Researcher: The target is a YciI family protein from Microbacterium, and the site is a largely helical surface with adjoining loops and strands. The design is a 70-residue minibinder.

Target sequence: MRVALQYKPGTVPAERAAENVERLWAWLDQLRDRPEHVMTIALGDHRRIGRATVDSTPPGDFGFTVVDVDDIEGAVALTQGWPEFEWGGAVDVRPEVTP

Starting binder: SKREEIREAFRRFEDAFYAIKRNGATPETEELFVQRFTELYRAMQEAGENNSPGSVFEYYFELRELRKSQ

Predicted structure:
């Protein structure tokens, strides 16, 4: 089954921000080497296009990975060691919906 | 203004990155890059823009690629 890992930023102290980004890329390199890995996309700043007159929201995800696993627990296990957990970040684990 | 301060900090950060491209990833150029990244990140936090500065991840990706080629 395909599962999306959607990366939600934490609040990193400025003096730790460079180290944190280095750790994020290193963690992603290891995940990309796993047999379950399908694709990873790091996301830049967004533009919101819509018909509502809503102010810009802060950026949500700064990236996502798609993995192919046997069950949701297998996808959850792949999030271990994600560097921004210690800063209050999160990973949303979301299975693909198929017709 | 806070937005002007972020804009200036981002320009200084970009200058530090382009110094790496011209002179290579040396202890001096990397130290300056980290310093300017920290200043930019702090300016964004003080303005309440403390989430996912996506474009700065691109500069770090390029830095990591440059290190591999040296």

How do they meet?

Modeller: Every structure and outcome here is a computed prediction, with no binding measurement behind it. The binder's second helix lies against target Val12, Ala14, Ala17, Ala18 and Val21. Its third helix covers target Val21 and Trp25 and forms salt bridges with Glu22 and Asp29. Each mutant is compared with the working design, the best so far.

Researcher: What about p.Val34Lys with p.Gly54Glu? Binder Val34 rests on target Ala18, and Gly54 grazes target Leu43, Gly44 and Asp45.

Modeller: Computed binding goes down, and no reliable pose emerges. Lysine may suit the nonpolar contact poorly, or glutamate may repel target Asp45.

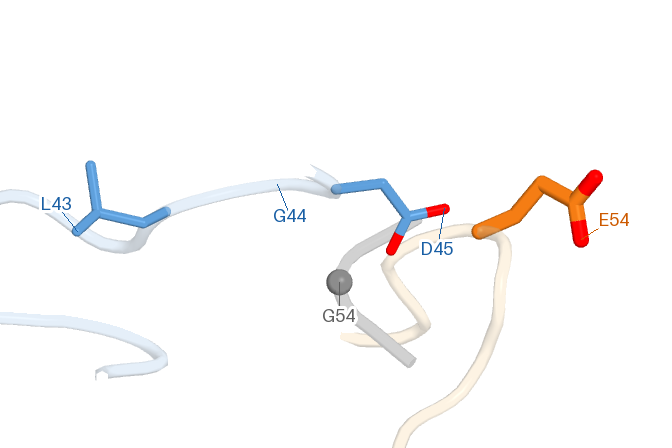
The p.Gly54Glu swap overlaid on the earlier pose, with the old residue gray, the new orange, and target Leu43, Gly44 and Asp45 blue. Dashes in these pictures mark polar contacts in a single prediction; the text counts only contacts that most of the models share.

Researcher: And p.Arg42Ser, p.Phe57Trp and p.Phe61Glu? Binder Arg42 touches target Ala14, Phe57 sits on target Val21, Trp25 and Phe62, and Phe61 shares that tryptophan.

Modeller: The calculation disfavors this mutant. Binder Trp57 meets target Val21, Trp25 and Ala42, but Ser42 hardly reaches its alanine, Glu61 has no lasting partner, and Tyr60 leaves target Ala18. Lost nonpolar contact is a plausible cause.

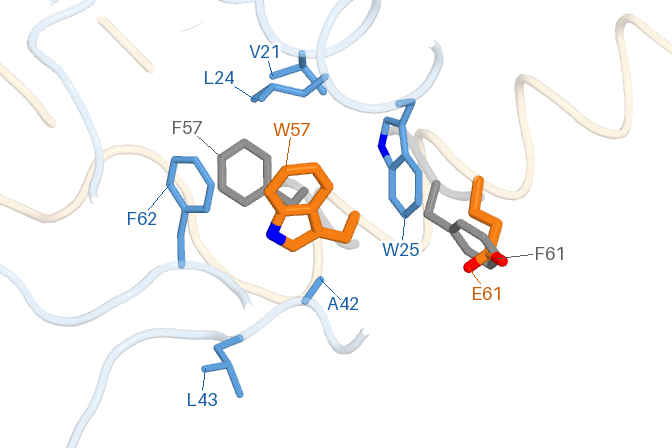
The p.Phe57Trp and p.Phe61Glu swaps near target Val21, Trp25 and Phe62.

Researcher: Take p.Thr38Ile with p.Tyr60Val. Binder Thr38 lies on target Ala14, and Tyr60 spans target Ala18, Val21 and Glu22.

Modeller: The pair is predicted to be very damaging, leaving the binder's placement uncertain. Isoleucine might crowd target Ala14, though the swaps' effects cannot be separated.

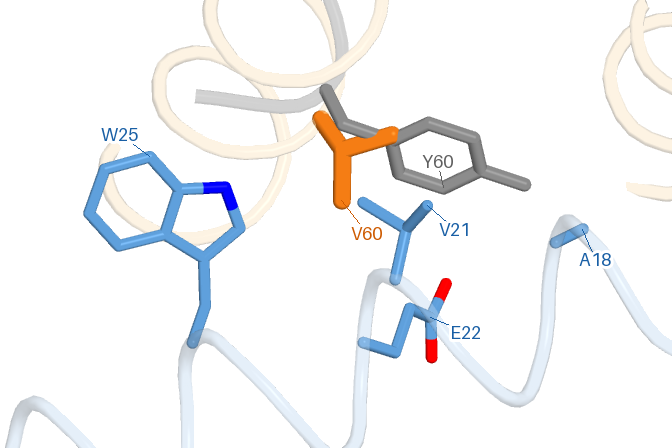
The p.Tyr60Val swap beside target Ala18, Val21, Glu22 and Trp25.

Researcher: How about p.Asn51Arg, p.Ser52Asn and p.Gly54Asn? Binder Asn51 has no regular partner, Ser52 brushes target Asp45, Asp61 and Phe62, and Gly54 skims target Leu43 to Asp45.

Modeller: They are predicted to be tolerated, without gain, so the working design stays. Binder Arg51 forms a salt bridge with target Asp45, Asn54 settles on target Leu43 and Gly44, and Asn52 makes only glancing contacts. These additions may merely repay the cost of taking polar groups out of water.

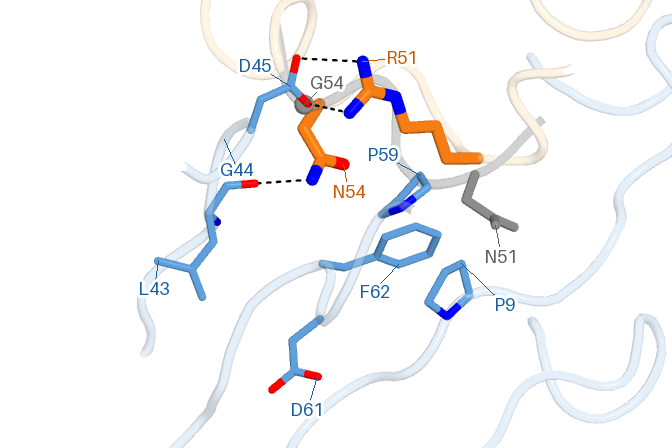
The p.Gly54Asn and p.Asn51Arg swaps near target Leu43, Gly44 and Asp45.

Researcher: What of p.Asn50Tyr, p.Ser52Trp and p.Arg67Glu? Binder Asn50 holds nothing steadily, Ser52 has its faint contacts, and Arg67 pairs with target Glu22.

Modeller: This set is predicted to destabilize the complex. There is no dependable pose, but the charge reversal probably turns attraction to target Glu22 into repulsion. The bulky loop rings could also contribute.

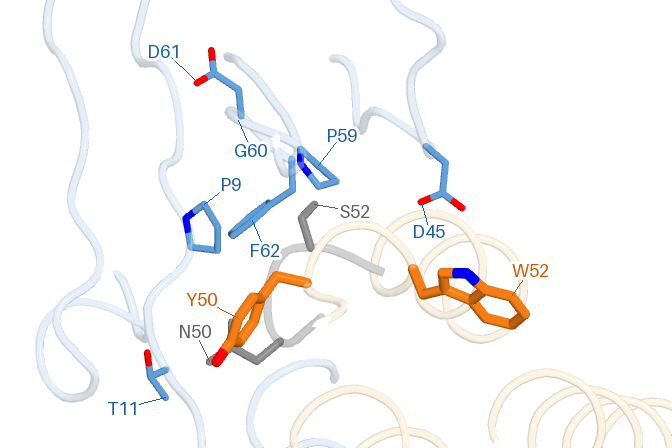
The p.Asn50Tyr and p.Ser52Trp swaps overlaid on the earlier pose, near target Pro9, Asp45 and Phe62.

Researcher: And p.Thr38Ser with p.Arg42Ile? Both original residues lean on target Ala14.

Modeller: Computed binding goes down sharply, and the binder cannot be placed with confidence. Serine lacks threonine's methyl group, and isoleucine is branched where arginine is flexible, so either might spoil the fit around that alanine.

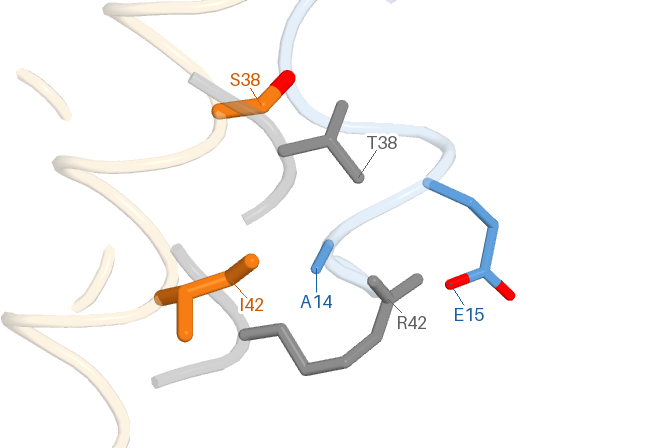
The p.Thr38Ser and p.Arg42Ile swaps beside target Ala14 and Glu15.

Researcher: Consider p.Ser52Phe, p.Pro53Ser and p.Tyr60Ile. Binder Ser52 and Pro53 both graze target Asp45, while Tyr60 covers target Ala18, Val21 and Glu22.

Modeller: That mutant is disfavored by the calculation. Binder Phe52 finds no stable contact, Ser53 still grazes the aspartate, and Ile60 sits on target Val21 and Trp25. Binder Arg42 even gains a salt bridge to target Glu15, so the contacts offer no clear explanation.

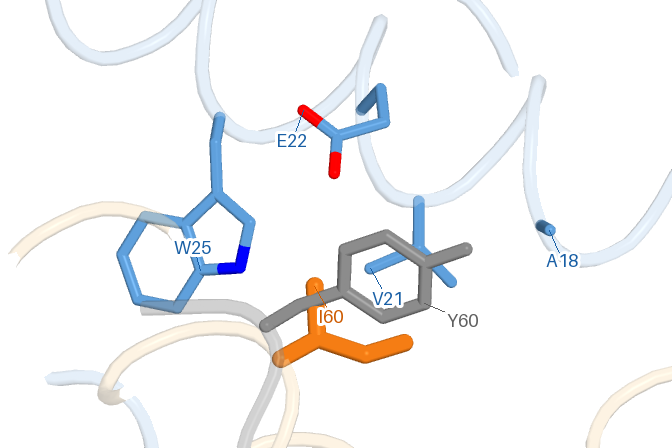
The p.Tyr60Ile swap with target Ala18, Val21, Glu22 and Trp25.

Researcher: What happens with p.Ser52Pro, p.Gly54Ala and p.Phe57Asn? Binder Ser52 and Gly54 touch lightly around target Asp45, and Phe57 rests on target Val21, Trp25 and Phe62.

Modeller: Computed binding is about level, and the swaps are not kept. Binder Pro52 loses touch, Asn57 only brushes the target, and Tyr60 leaves target Ala18. However, binder Ala54 nestles against target Gly44 and Asp45, with a backbone hydrogen bond to the latter, which may offset those losses.

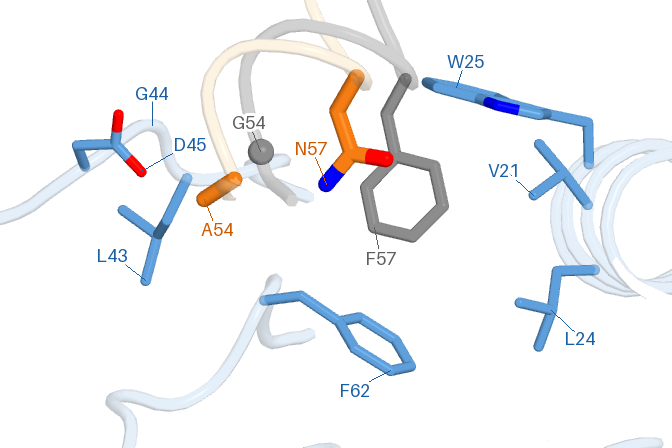
The p.Phe57Asn and p.Gly54Ala swaps near target Trp25, Gly44, Asp45 and Phe62.

Researcher: And p.Thr38Ala, p.Tyr60Val and p.Phe61Tyr? Binder Thr38 meets target Ala14, Tyr60 meets target Ala18, Val21 and Glu22, and Phe61 meets target Trp25.

Modeller: Computed binding goes up, and all three enter the working design. Binder Ala38 and Tyr61 keep the same partners, while Val60 contacts target Val21, Glu22 and now Trp25. Binder Val34 loosens from target Ala18. Since p.Tyr60Val also appears in a strongly disfavored mutant, its companions seem to matter: alanine may fit against target Ala14 where isoleucine cannot, though no swap is isolated.

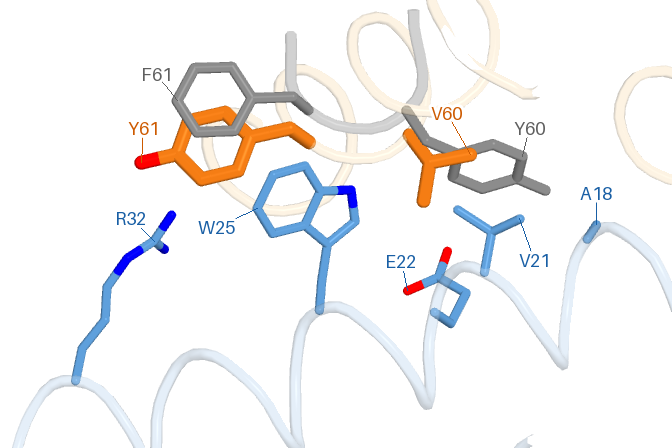
The p.Tyr60Val and p.Phe61Tyr swaps beside target Val21, Glu22 and Trp25.

Researcher: From that design, what about p.Tyr41Glu, p.Arg42Val and p.Phe57Trp? Binder Tyr41 covers target Val12, Ala14 and Ala17, and Arg42 touches target Ala14. Binder Phe57 now contacts target Val21, Leu24, Trp25 and Phe62, with a backbone hydrogen bond to the tryptophan.

Modeller: The calculation strongly disfavors them and yields no trustworthy pose. Replacing an aromatic ring with a charge on a nonpolar patch is one likely cost.

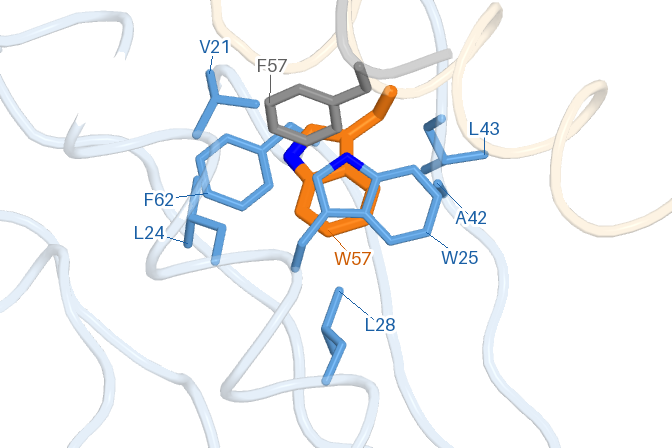
The p.Phe57Trp swap among target Val21, Leu24, Trp25 and Phe62.

Researcher: How do p.Ala38Ile, p.Tyr41Asn and p.Gly54Asp fare? Binder Ala38 and Tyr41 cover the patch around target Ala14, and Gly54 skims target Leu43 to Asp45.

Modeller: They are predicted to destabilize the complex greatly. With the pose unresolved, crowding by isoleucine, loss of the ring and repulsion from target Asp45 are all possible.

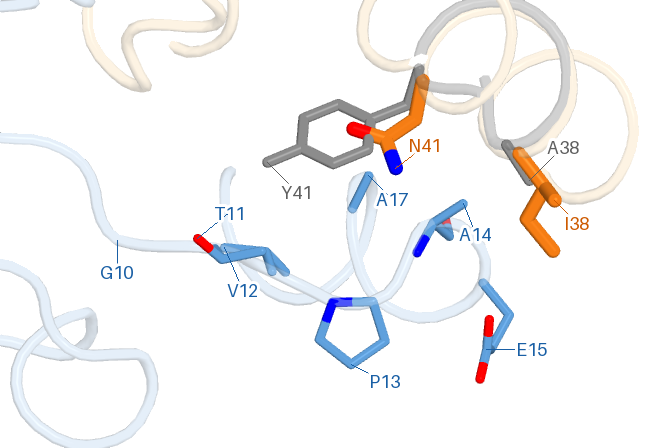
The p.Tyr41Asn and p.Ala38Ile swaps overlaid on the earlier pose, near target Val12, Ala14 and Ala17.

Researcher: And p.Tyr41Ile with p.Arg67Gln? Binder Tyr41 lies across target Val12, Ala14 and Ala17, and Arg67 bridges to target Glu22.

Modeller: Computed binding drops steeply. Binder Ile41 keeps both alanines but misses target Val12, and Gln67 has no lasting contact. A new salt bridge from binder Lys68 to target Asp29 apparently cannot make up for the shorter reach and lost charge pair.

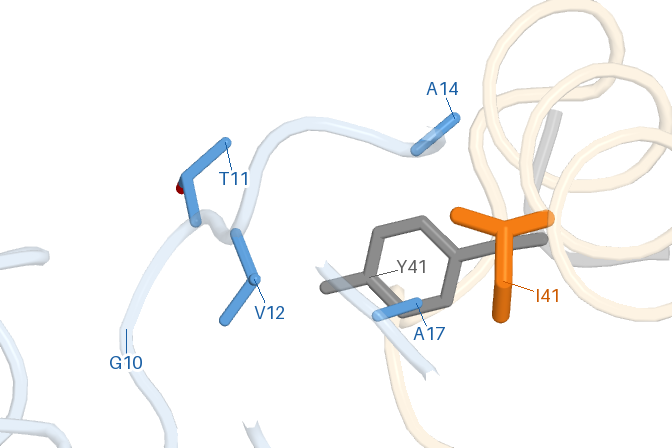
The p.Tyr41Ile swap beside target Val12, Ala14 and Ala17.

Researcher: Take p.Val34Ile, p.Ala38Lys and p.Tyr61Leu. Binder Val34 just reaches target Glu15 and Ala18, Ala38 sits on target Ala14, and Tyr61 on target Trp25.

Modeller: The prediction is severely damaging, with no settled arrangement. A long, charged lysine may not fit against target Ala14, although the other swaps could share the blame.

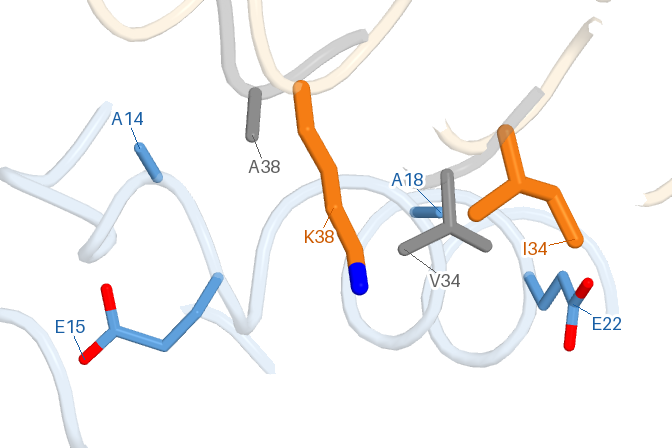
The p.Ala38Lys and p.Val34Ile swaps near target Ala14, Glu15 and Ala18.

Researcher: What of p.Pro53Ala, p.Phe57Gln and p.Tyr61Leu? Binder Pro53 has no steady partner, Phe57 contacts target Val21, Leu24, Trp25 and Phe62, and Tyr61 shares the tryptophan.

Modeller: This mutant is heavily disfavored by the calculation. Binder Ala53 stays unengaged, while Gln57 and Leu61 touch only target Trp25. Both mutants carrying Leu61 fare very poorly, suggesting that a ring matters there, though neither isolates it. The lost backbone hydrogen bond at binder position 57 may also count.

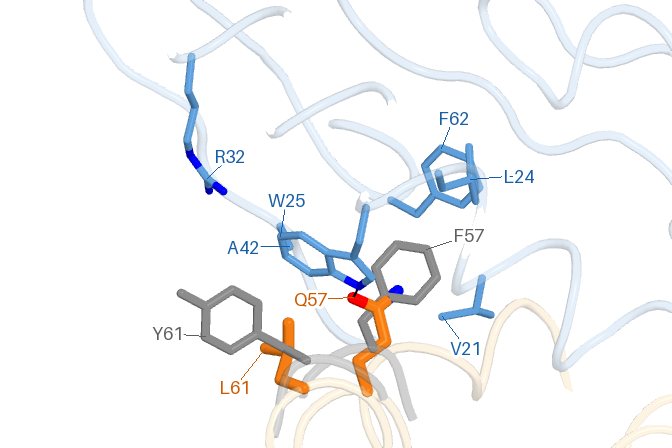
The p.Phe57Gln and p.Tyr61Leu swaps around target Val21, Leu24 and Trp25.

Researcher: And p.Phe37Met, p.Pro53Ala and p.Phe57Tyr? Binder Phe37 lies on target Ala17, Ala18 and Val21, with Pro53 and Phe57 as just described.

Modeller: These are predicted to be tolerated, with little change, and are not carried forward. Binder Met37 keeps both alanines, Ala53 grazes target Asp45, and Tyr57 retains target Val21, Phe62 and the backbone hydrogen bond. Binder Val34 regains target Ala18 as Ala38 leaves target Ala14, so gains and losses may cancel.

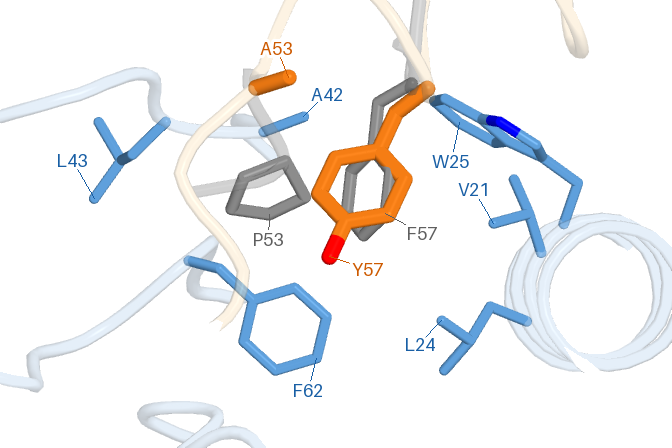
The p.Phe57Tyr and p.Pro53Ala swaps with target Val21, Trp25 and Phe62.

Researcher: How about p.Ser55Pro with p.Phe57Leu? Binder Ser55 makes no consistent contact, and Phe57 rests on target Val21, Leu24, Trp25 and Phe62.

Modeller: The pair is predicted to stabilize the complex, and both are kept. Binder Leu57 lies against target Trp25 and preserves the backbone hydrogen bond, while Pro55 has no steady partner. Elsewhere, binder Pro53 gains target Leu24 and Val34 regains target Ala18. Leucine may leave room for the binder's loop, or proline may steady the start of its third helix.

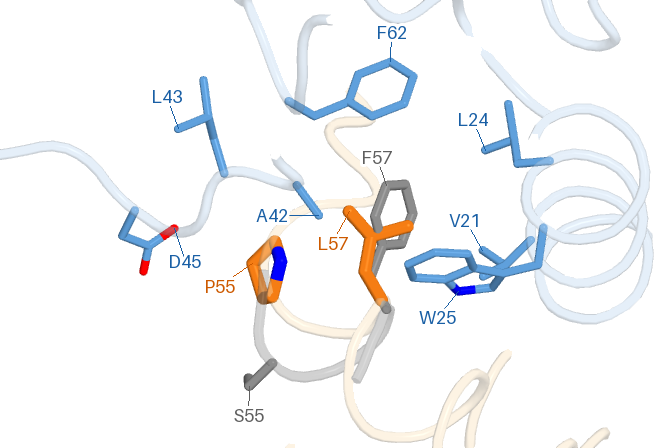
The p.Phe57Leu and p.Ser55Pro swaps near target Leu24, Trp25 and Phe62.

Researcher: Which design is best overall?

Modeller: That one, which the calculation favors far above the start and places confidently. It carries p.Thr38Ala, p.Ser55Pro, p.Phe57Leu, p.Tyr60Val and p.Phe61Tyr.

Final binder: SKREEIREAFRRFEDAFYAIKRNGATPETEELFVQRFAELYRAMQEAGENNSPGPVLEYVYELRELRKSQ

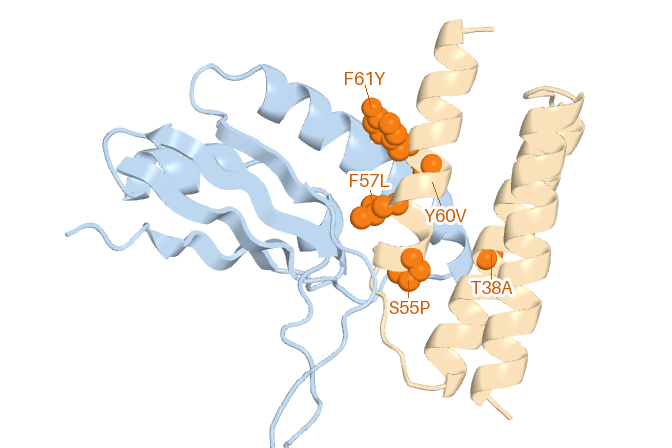
The whole final complex, with the target pale blue, the binder pale orange and side chains differing from the start as orange spheres.

Researcher: So what does this target want from a binder?

Modeller: The predictions favor close nonpolar packing flanked by positive charge, though grouped swaps make each preference an inference. On the binder's second helix, they favor a small alanine at 38 against target Ala14, tyrosine at 41 over target Ala14 and Ala17, and hydrophobic residues at 34 and 37 around target Ala18. Binder Arg42 adds packing, and Gln45 hydrogen bonds to the backbone of target Val12.

Target Trp25 is best surrounded by binder Leu57, Val60, an aromatic ring at 61 and Arg64. Binder Arg64 and Arg67 pair with target Glu22, and Arg64 also with target Asp29. In the binder's loop, Ser52 meets target Pro9, and Pro53 meets target Leu24 and Phe62.

The predictions disfavor combinations that put bulk at binder position 38, tryptophan at 57 or an acid at 54, and those that remove Tyr41, Arg42, Arg67 or the ring at 61.